Biochemist: The target is the bacterial acyl-CoA thioesterase FadM.

Target sequence: MKEWPYRLEFQVRDYECDMQGVVNNAVYQNYLEHARHEYLKTLGLDFAEFTRQGINLVVVRAELDYKKSLSSGDSFCVELRVERVSPVRFAFLQQIRRLSDGALILSARIVGTALNRGGRPKLPPQIVAALESPCG

Starting minibinder: GDLYLNGKEGDLILAKDGYLKDENGNFLSNPEEEYELLFEKFIDFMDAAIRTLPKNASDAEEDALEDRVEAFMRKVDFVSMSLEELEAEFAKQ

Co-folded model of the target and the binder:
Amino acid sequence: MKEWPYRLEFQVRDYECDMQGVVNNAVYQNYLEHARHEYLKTLGLDFAEFTRQGINLVVVRAELDYKKSLSSGDSFCVELRVERVSPVRFAFLQQIRRLSDGALILSARIVGTALNRGGRPKLPPQIVAALESPCG
Amino acid sequence: GDLYLNGKEGDLILAKDGYLKDENGNFLSNPEEEYELLFEKFIDFMDAAIRTLPKNASDAEEDALEDRVEAFMRKVDFVSMSLEELEAEFAKQ
């Protein structure tokens, strides 16, 4: 079983950095969020499908461990997998690795739920399939 | 999107913007903490309800549970009852 089935590469942009050329902590959440959206698109859960199903994804807890800083010009990747937390909760497990040396920059656990049109939580079938697939 | 919670005496809208509203749109609370606690209670209740199904439950069994939950939520004062009270009352259904 692959530990990280999804990966997305990025490059730090100057405007994401503070005056010392170091990426602001808030920016890391933007990298993680973008990777989650791109991953969901690979499952067929783009904006059109969210609208069709009436799905609203809600983050209920975000846990981030900052290990090292990224600087202007660094190339890095966000690695991502999903896990079931409970019948109605799932998590994105994500980490950021600098490409030049493989350093672990940040690890994250983003717990969420998906609400349907009636406001009730139910995991989308595409997420359920992803949770079952790596074990098959 | 808004999360709707029902009480027997009226509907309560739990808005995503962190504010609670009654059935007439009047604000009941603006503290972010109260919204988060109520939302967590709702999610915890839904987890508990789904755990009453076997792991291999069919789509029909899941649909039947959703109907029972909807009927239950229309009867109870979700906001004022504790999670333990809600679970006990749901088990009687």
């Amino acid at each position: 079983m692959k530990e990280w089935p999804y990966r997305l590469e990025f490059q730090v942009r100057d405007y994401e950095c503070d005056m010392q050329g170091v990426v602001n902590n808030a920016v890391y959440q933007n990298y993680l969020e973008h990777a989650r959206h791109e991953y969901l698109k690979t499952l067929g859960l783009d904006f059109a499908e969210f609208t069709r199903q009436g799905i609203n994804l809600v983050v209920v807890r975000a846990e981030l461990d900052y290990k090292k800083s990224l600087s202007s010009g660094d190339s890095f990747c966000v690695e991502l997998r999903v896990e079931r937390v409970s019948p109605v909760r799932f998590a994105f497990l994500q980490q950021i690795r600098r490409l030049s040396d493989g350093a672990l920059i940040l690890s994250a656990r983003i717990v969420g739920t998906a609400l349907n049109r009636g406001g009730r939580p139910k995991l989308p079938p595409q997420i359920v399939a992803a949770l079952e697939s790596p074990c098959g | 999107g808004d999360l709707y919670l029902n009480g027997k005496e009226g509907d309560l809208i739990l808005a995503k913007d962190g504010y609670l509203k009654d059935e007439n749109g009047n604000f009941l609370s603006n503290p972010e903490e109260e919204y988060e606690l109520l939302f967590e209670k709702f999610i915890d209740f839904m987890d508990a309800a789904i755990r009453t199904l076997p792991k291999n439950a069919s789509d029909a069994e899941e649909d039947a549970l959703e109907d029972r939950v909807e009927a239950f939520m229309r009867k109870v004062d979700f906001v004022s009852m504790s999670l333990e009270e809600l679970e006990a009352e749901f088990a009687k259904q």

Structural biologist: Every structure and binding outcome here is predicted rather than measured.

Biochemist: What does F39L do to the binder?

Structural biologist: Phe39, in the first helix, rests against the target's Val58, Val60, Thr113 and Leu115. The mutation is predicted to be harmless. Leucine keeps Val60 and Leu115, and a shifted pose brings binder Ile43 against Thr113, perhaps compensating. With no gain, phenylalanine stays.

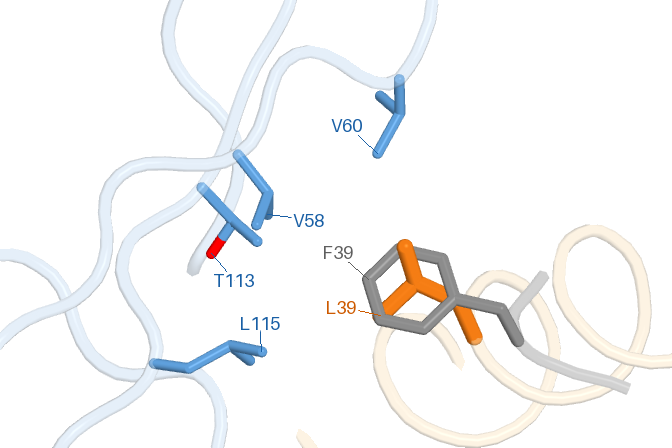
F39L beside target Val58, Val60, Thr113 and Leu115, with the old side chain gray, the new one orange and target residues blue. Only one of the repeated predictions is pictured each time, with dashes for its possible hydrogen bonds; the text follows the consensus of the predictions, so the two can differ.

Biochemist: And F39L together with I43Y and R51H?

Structural biologist: On that same helix, Ile43 touches the target's Arg89 and Pro121, and Arg51 its Pro87. This combination is predicted to destabilize the complex, and no reliable pose emerges. Since F39L alone is tolerated, suspicion falls on the additions. All are dropped.

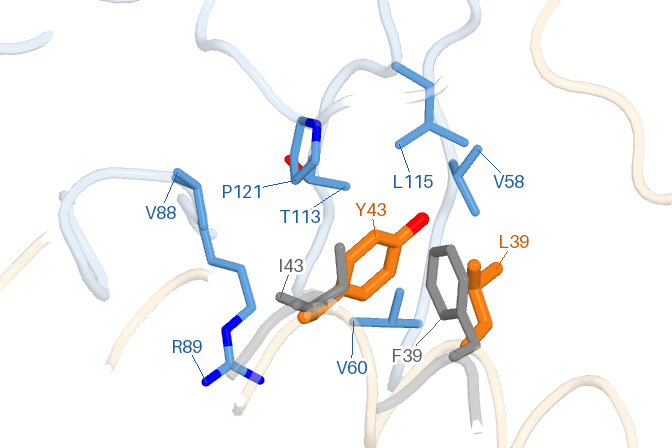
I43Y and F39L near target Val60, Arg89, Leu115 and Pro121.

Biochemist: What about E66T, in the second helix?

Structural biologist: Glu66 only grazes the target's Arg120 and Lys122. Threonine is predicted to be helpful, so this becomes the working design. It lies against Arg120, and the pose shifts to give salt bridges from binder Asp59 and Asp63 to Lys122, and from binder Asp67 to Arg120. The shorter side chain may let this acidic helix settle closer.

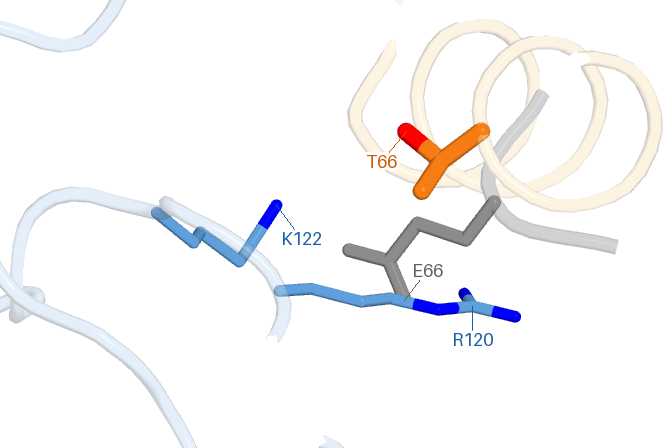
E66T with target Arg120 and Lys122.

Biochemist: How do D47H and D59E fare?

Structural biologist: Asp47, in the first helix, hydrogen-bonds to the target's Ser86 and Val88 backbone, touches Pro87 and pairs with Arg89. Binder Asp59 pairs with target Lys122. The mutations are predicted to be very harmful, leaving no dependable pose, and are discarded. Losing Asp47's carboxylate network is the likelier cause, though neither change is isolated.

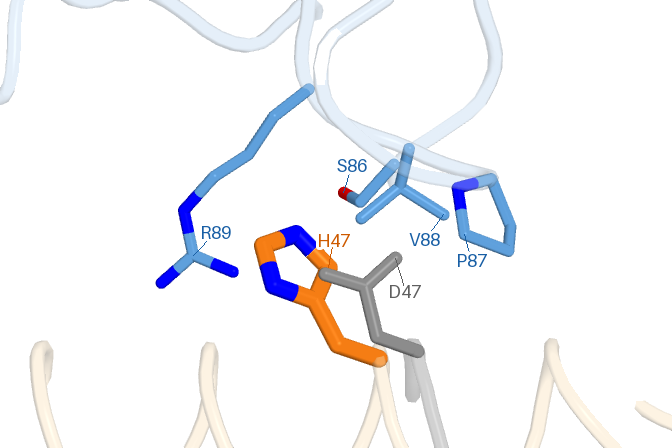
D47H laid onto the earlier pose, with target Ser86, Pro87, Val88 and Arg89.

Biochemist: What happens with L5D and R51N?

Structural biologist: Leu5, in the first strand, has no consistent target contact, while Arg51 leans on target Pro87. The pair is predicted to be harmless, without earning a place. Asn51 still meets Pro87, suggesting arginine is dispensable, and Asp5 brushes target Leu57. As the pose moves, binder Thr66 gains a hydrogen bond to target Arg120, while binder Glu70 stops packing against it.

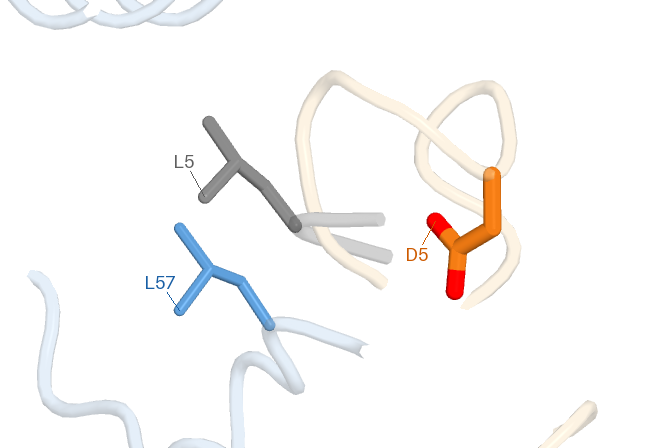
L5D near target Leu57, with the old binder laid onto the new pose.

Biochemist: And L5M with K21Q?

Structural biologist: Neither binder strand position holds the target steadily. The predicted effect is neutral, so the working design stands. Met5 skims target Leu115, Gln21 makes no lasting contact, and a pose shift again produces the Thr66 hydrogen bond, apparently to little benefit.

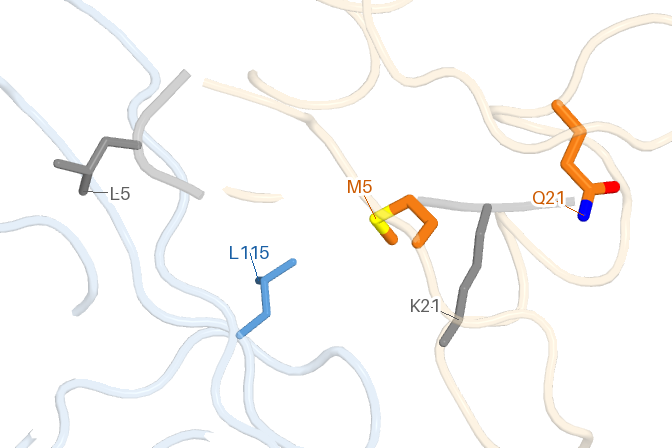
L5M and K21Q with target Leu115, the old binder laid onto the new pose.

Biochemist: F39Y adds a hydroxyl. What follows?

Structural biologist: Phe39 covers that largely nonpolar patch on the target's strands. Tyrosine is predicted to destabilize the complex and is rejected. The pose shifts, adding the Thr66 hydrogen bond, and the ring keeps every partner except target Val58. Leucine loses Val58 without penalty, so the cost may lie in burying a polar hydroxyl.

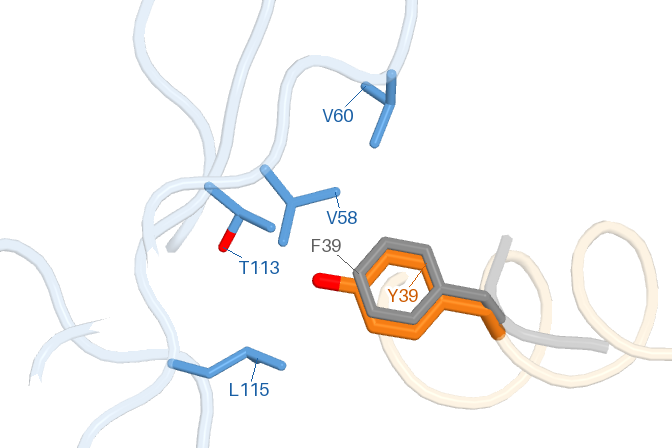
F39Y against target Val58, Val60, Thr113 and Leu115.

Biochemist: What about T66Y and E70F?

Structural biologist: Both second-helix residues touch target Arg120, Glu70 also through a salt bridge. Together the mutations are predicted to stabilize the complex, and both are kept. The rings lie against Arg120, while Tyr66 also contacts target Pro121 and hydrogen-bonds to its backbone. In the shifted pose, binder Asp63 trades target Lys122 for a salt bridge and backbone hydrogen bond with Arg120. Aromatic faces suit arginine and proline, which plausibly explains the joint gain.

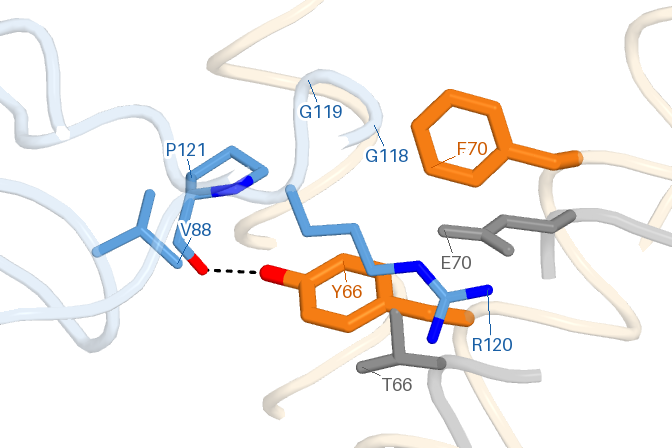
T66Y and E70F around target Gly119, Arg120 and Pro121.

Biochemist: How does a design with D2S, F39Q and D67T do?

Structural biologist: Asp2 sits in a binder loop without a steady partner, Phe39 covers the nonpolar patch, and Asp67 pairs with target Arg120. The set is predicted to destabilize the complex severely and is dropped. There is no trustworthy pose, but a polar amide on the patch and a lost salt bridge could both contribute.

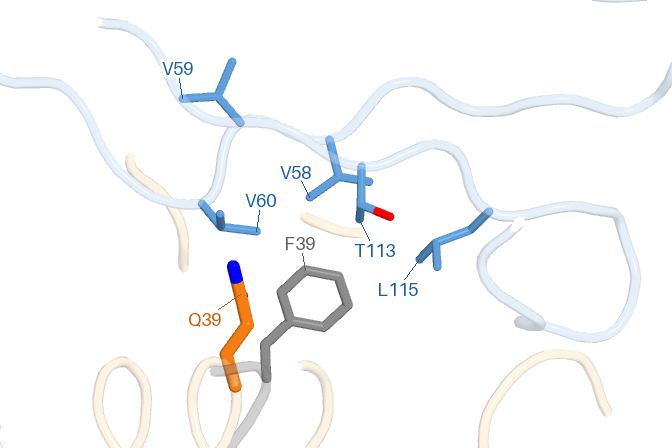
F39Q near target Val58, Val60, Thr113 and Leu115.

Biochemist: And M46V with D59Q?

Structural biologist: Met46, in the first helix, touches target Pro121, and Asp59 pairs with target Lys122. These mutations are predicted to be harmful, so neither stays. Val46 still reaches Pro121, while Gln59 offers Lys122 only a hydrogen bond. Binder Phe70 gains target Gly119, but Asp63 loses its backbone hydrogen bond. Lost charge pairing or thinner packing may be responsible.

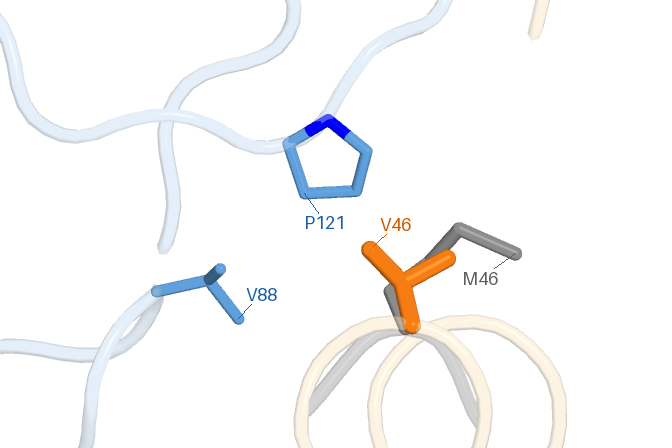
M46V beside target Val88 and Pro121.

Biochemist: What do Y4H, N6K and F27K do?

Structural biologist: Tyr4 is in the binder's first strand, Asn6 and Phe27 are in loops, and none has a steady target contact. The trio is predicted to be helpful and joins the working design. The pose shifts, but the new residues make no steady contacts either, leaving the gain unexplained.

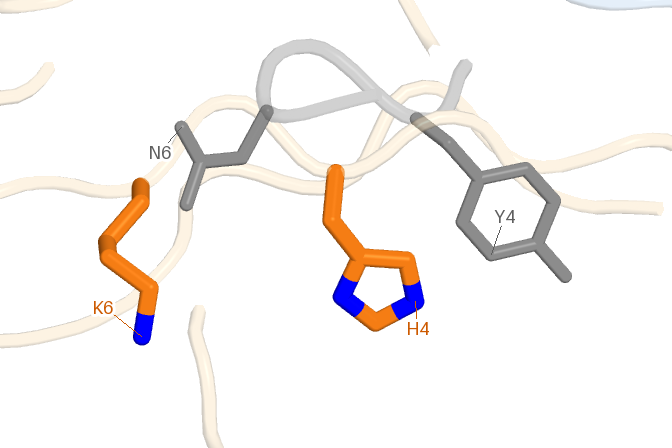
N6K and Y4H, with the old binder laid onto the new pose and no target residue close enough to draw.

Biochemist: What about P31E and Y66S?

Structural biologist: Pro31, in a binder loop, now touches target Val58, and Tyr66 engages target Arg120 and Pro121. The pair is predicted to destabilize the complex and is set aside. Glu31 lets go of Val58, and Ser66 keeps only Arg120. Binder Asp63 swaps its salt bridge from Arg120 to target Lys122, which binder Glu62 releases. Either mutation could be responsible.

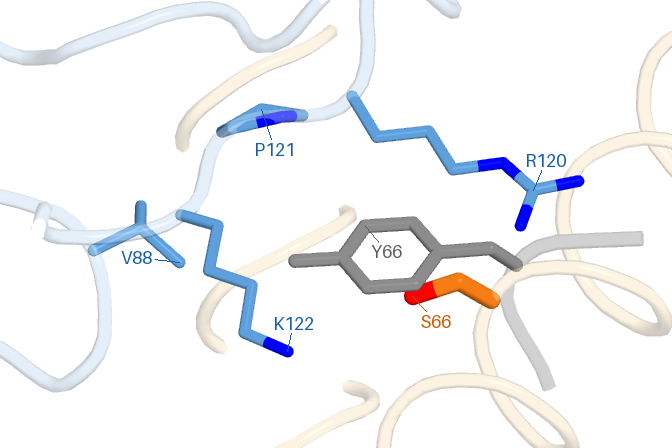
Y66S with target Val88, Arg120, Pro121 and Lys122.

Biochemist: And A15S with E34S?

Structural biologist: Ala15, in the second strand, just brushes target Gly118 and Gly119, while the binder's loop residue Glu34 has no regular partner. The mutations are predicted to stabilize the complex and are carried forward. Neither serine touches the target consistently, so the contacts offer no explanation.

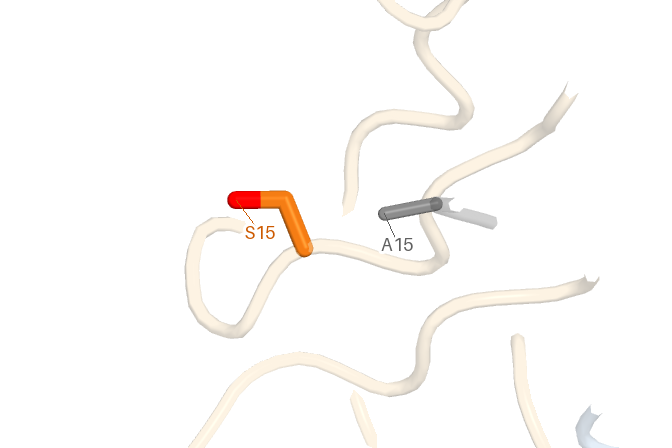
A15S, with the old binder laid onto the new pose and no target residue near enough to show.

Biochemist: How do P31E and Y66S behave in this working design?

Structural biologist: Here Pro31 has no steady target contact, while Tyr66 retains its partners. Again the pair is predicted to be harmful and is left out. Glu31 gains nothing, and Ser66 keeps target Arg120 but loses both the packing and the hydrogen bond with Pro121. That points more toward the missing tyrosine.

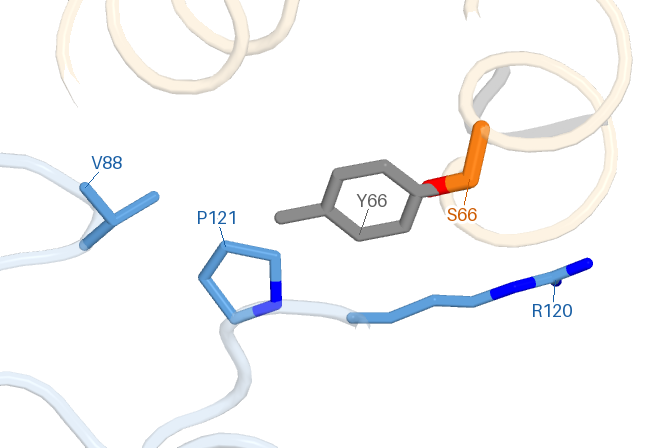
Y66S near target Val88, Arg120 and Pro121.

Biochemist: What comes of L5T and F39T?

Structural biologist: Leu5 now rests on target Gly119, and Phe39 still spans its patch. This design is predicted to destabilize the complex greatly and is rejected. Thr5 merely grazes target Gly118 and Gly119, and Thr39 reaches only Val58. Threonine is probably too small and polar for the patch, although L5T may contribute.

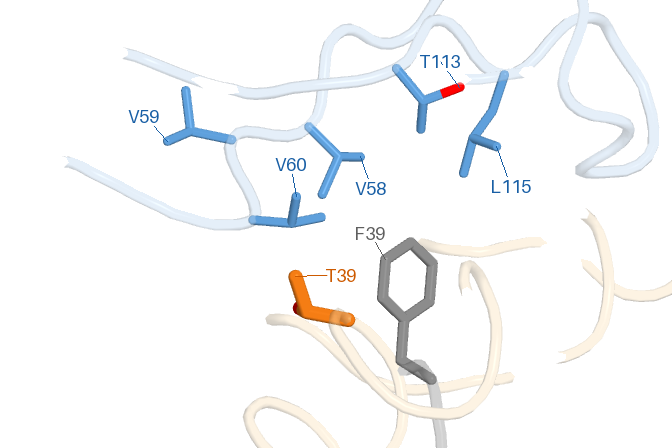
F39T beside target Val58, Val60, Thr113 and Leu115.

Biochemist: And L3E with D59H?

Structural biologist: Leu3, in the first strand, contacts target Leu115, and Asp59 pairs with target Lys122. The pair is predicted to be very harmful and is not kept. Glu3 leaves Leu115, and His59 only hydrogen-bonds to Lys122. Binder Leu5 and Lys6 lose target Gly119 and Gly118, respectively, while target Arg120 gains a salt bridge with binder Asp11 but also a like-charged neighbour, binder Lys8. A dislodged strand and weaker charge pairing may both matter.

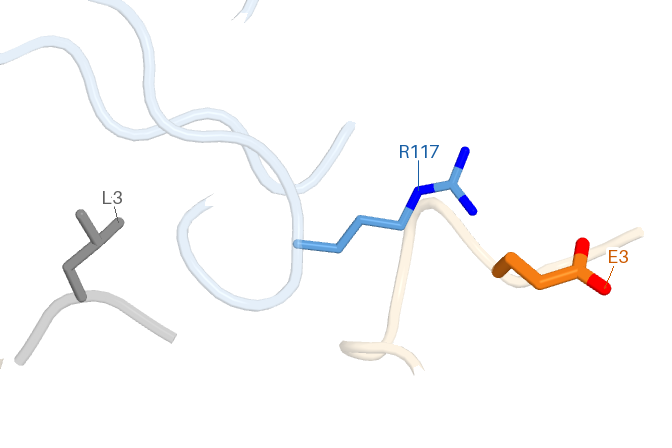
L3E near target Arg117, with the old binder laid onto the new pose.

Biochemist: What about L3V, I43Y and D47F?

Structural biologist: Leu3 touches target Leu115, Ile43 meets target Arg89 and Thr113, and Asp47 bonds with target Ser86, Val88 and Arg89. The mutations are predicted to destabilize the complex strongly, with no credible pose, and are discarded. Phenylalanine cannot replace Asp47's polar bonds, and tyrosine may crowd position 43, but their effects cannot be separated.

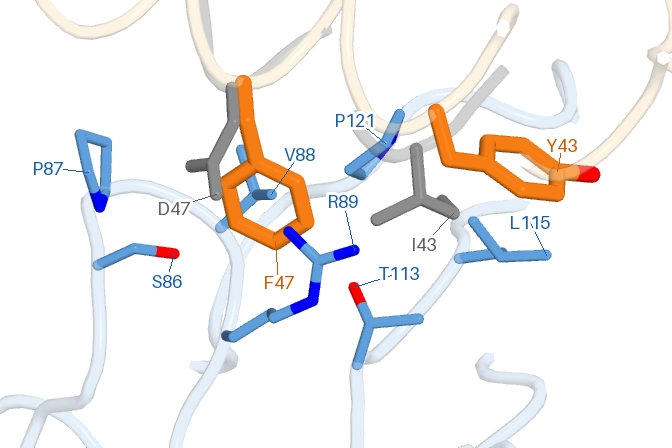
I43Y and D47F laid onto the earlier pose, near target Ser86, Val88, Arg89 and Thr113.

Biochemist: Which design is best overall?

Structural biologist: The one carrying Y4H, N6K, A15S, F27K, E34S, E66Y and E70F, which is predicted to form a far more stable complex than the starting binder.

Its sequence: GDLHLKGKEGDLILSKDGYLKDENGNKLSNPEESYELLFEKFIDFMDAAIRTLPKNASDAEEDALYDRVFAFMRKVDFVSMSLEELEAEFAKQ

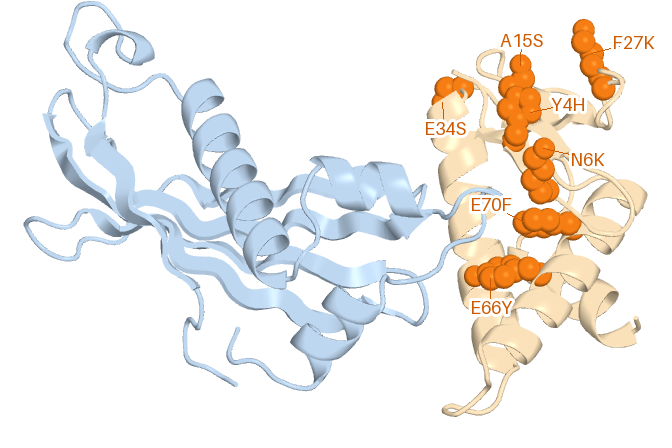
The final complex, with the target pale blue, the binder pale orange and side chains that differ from the start as orange spheres.

Biochemist: So what does FadM want from a binder?

Structural biologist: The predictions favor a sizeable nonpolar side chain at binder position 39, phenylalanine or leucine, over the target's Val60 and Leu115, with binder Leu3 alongside. They favor keeping Asp47 for the target's Ser86, Val88 and Arg89, supported by binder Asp44 and the nonpolar Phe42, Ile43, Met46 and Ile50. On the second helix, they favor Tyr66 and Phe70 against the target's Arg120–Pro121 loop, with acidic residues at 59, 62, 63 and 67 facing its Arg120 and Lys122. Binder position 51 appears more forgiving. They disfavor polar groups at 39 and, judging from combined mutations, a charge at 3, tyrosine at 43, serine in place of Tyr66, and replacing Asp47 or Asp59.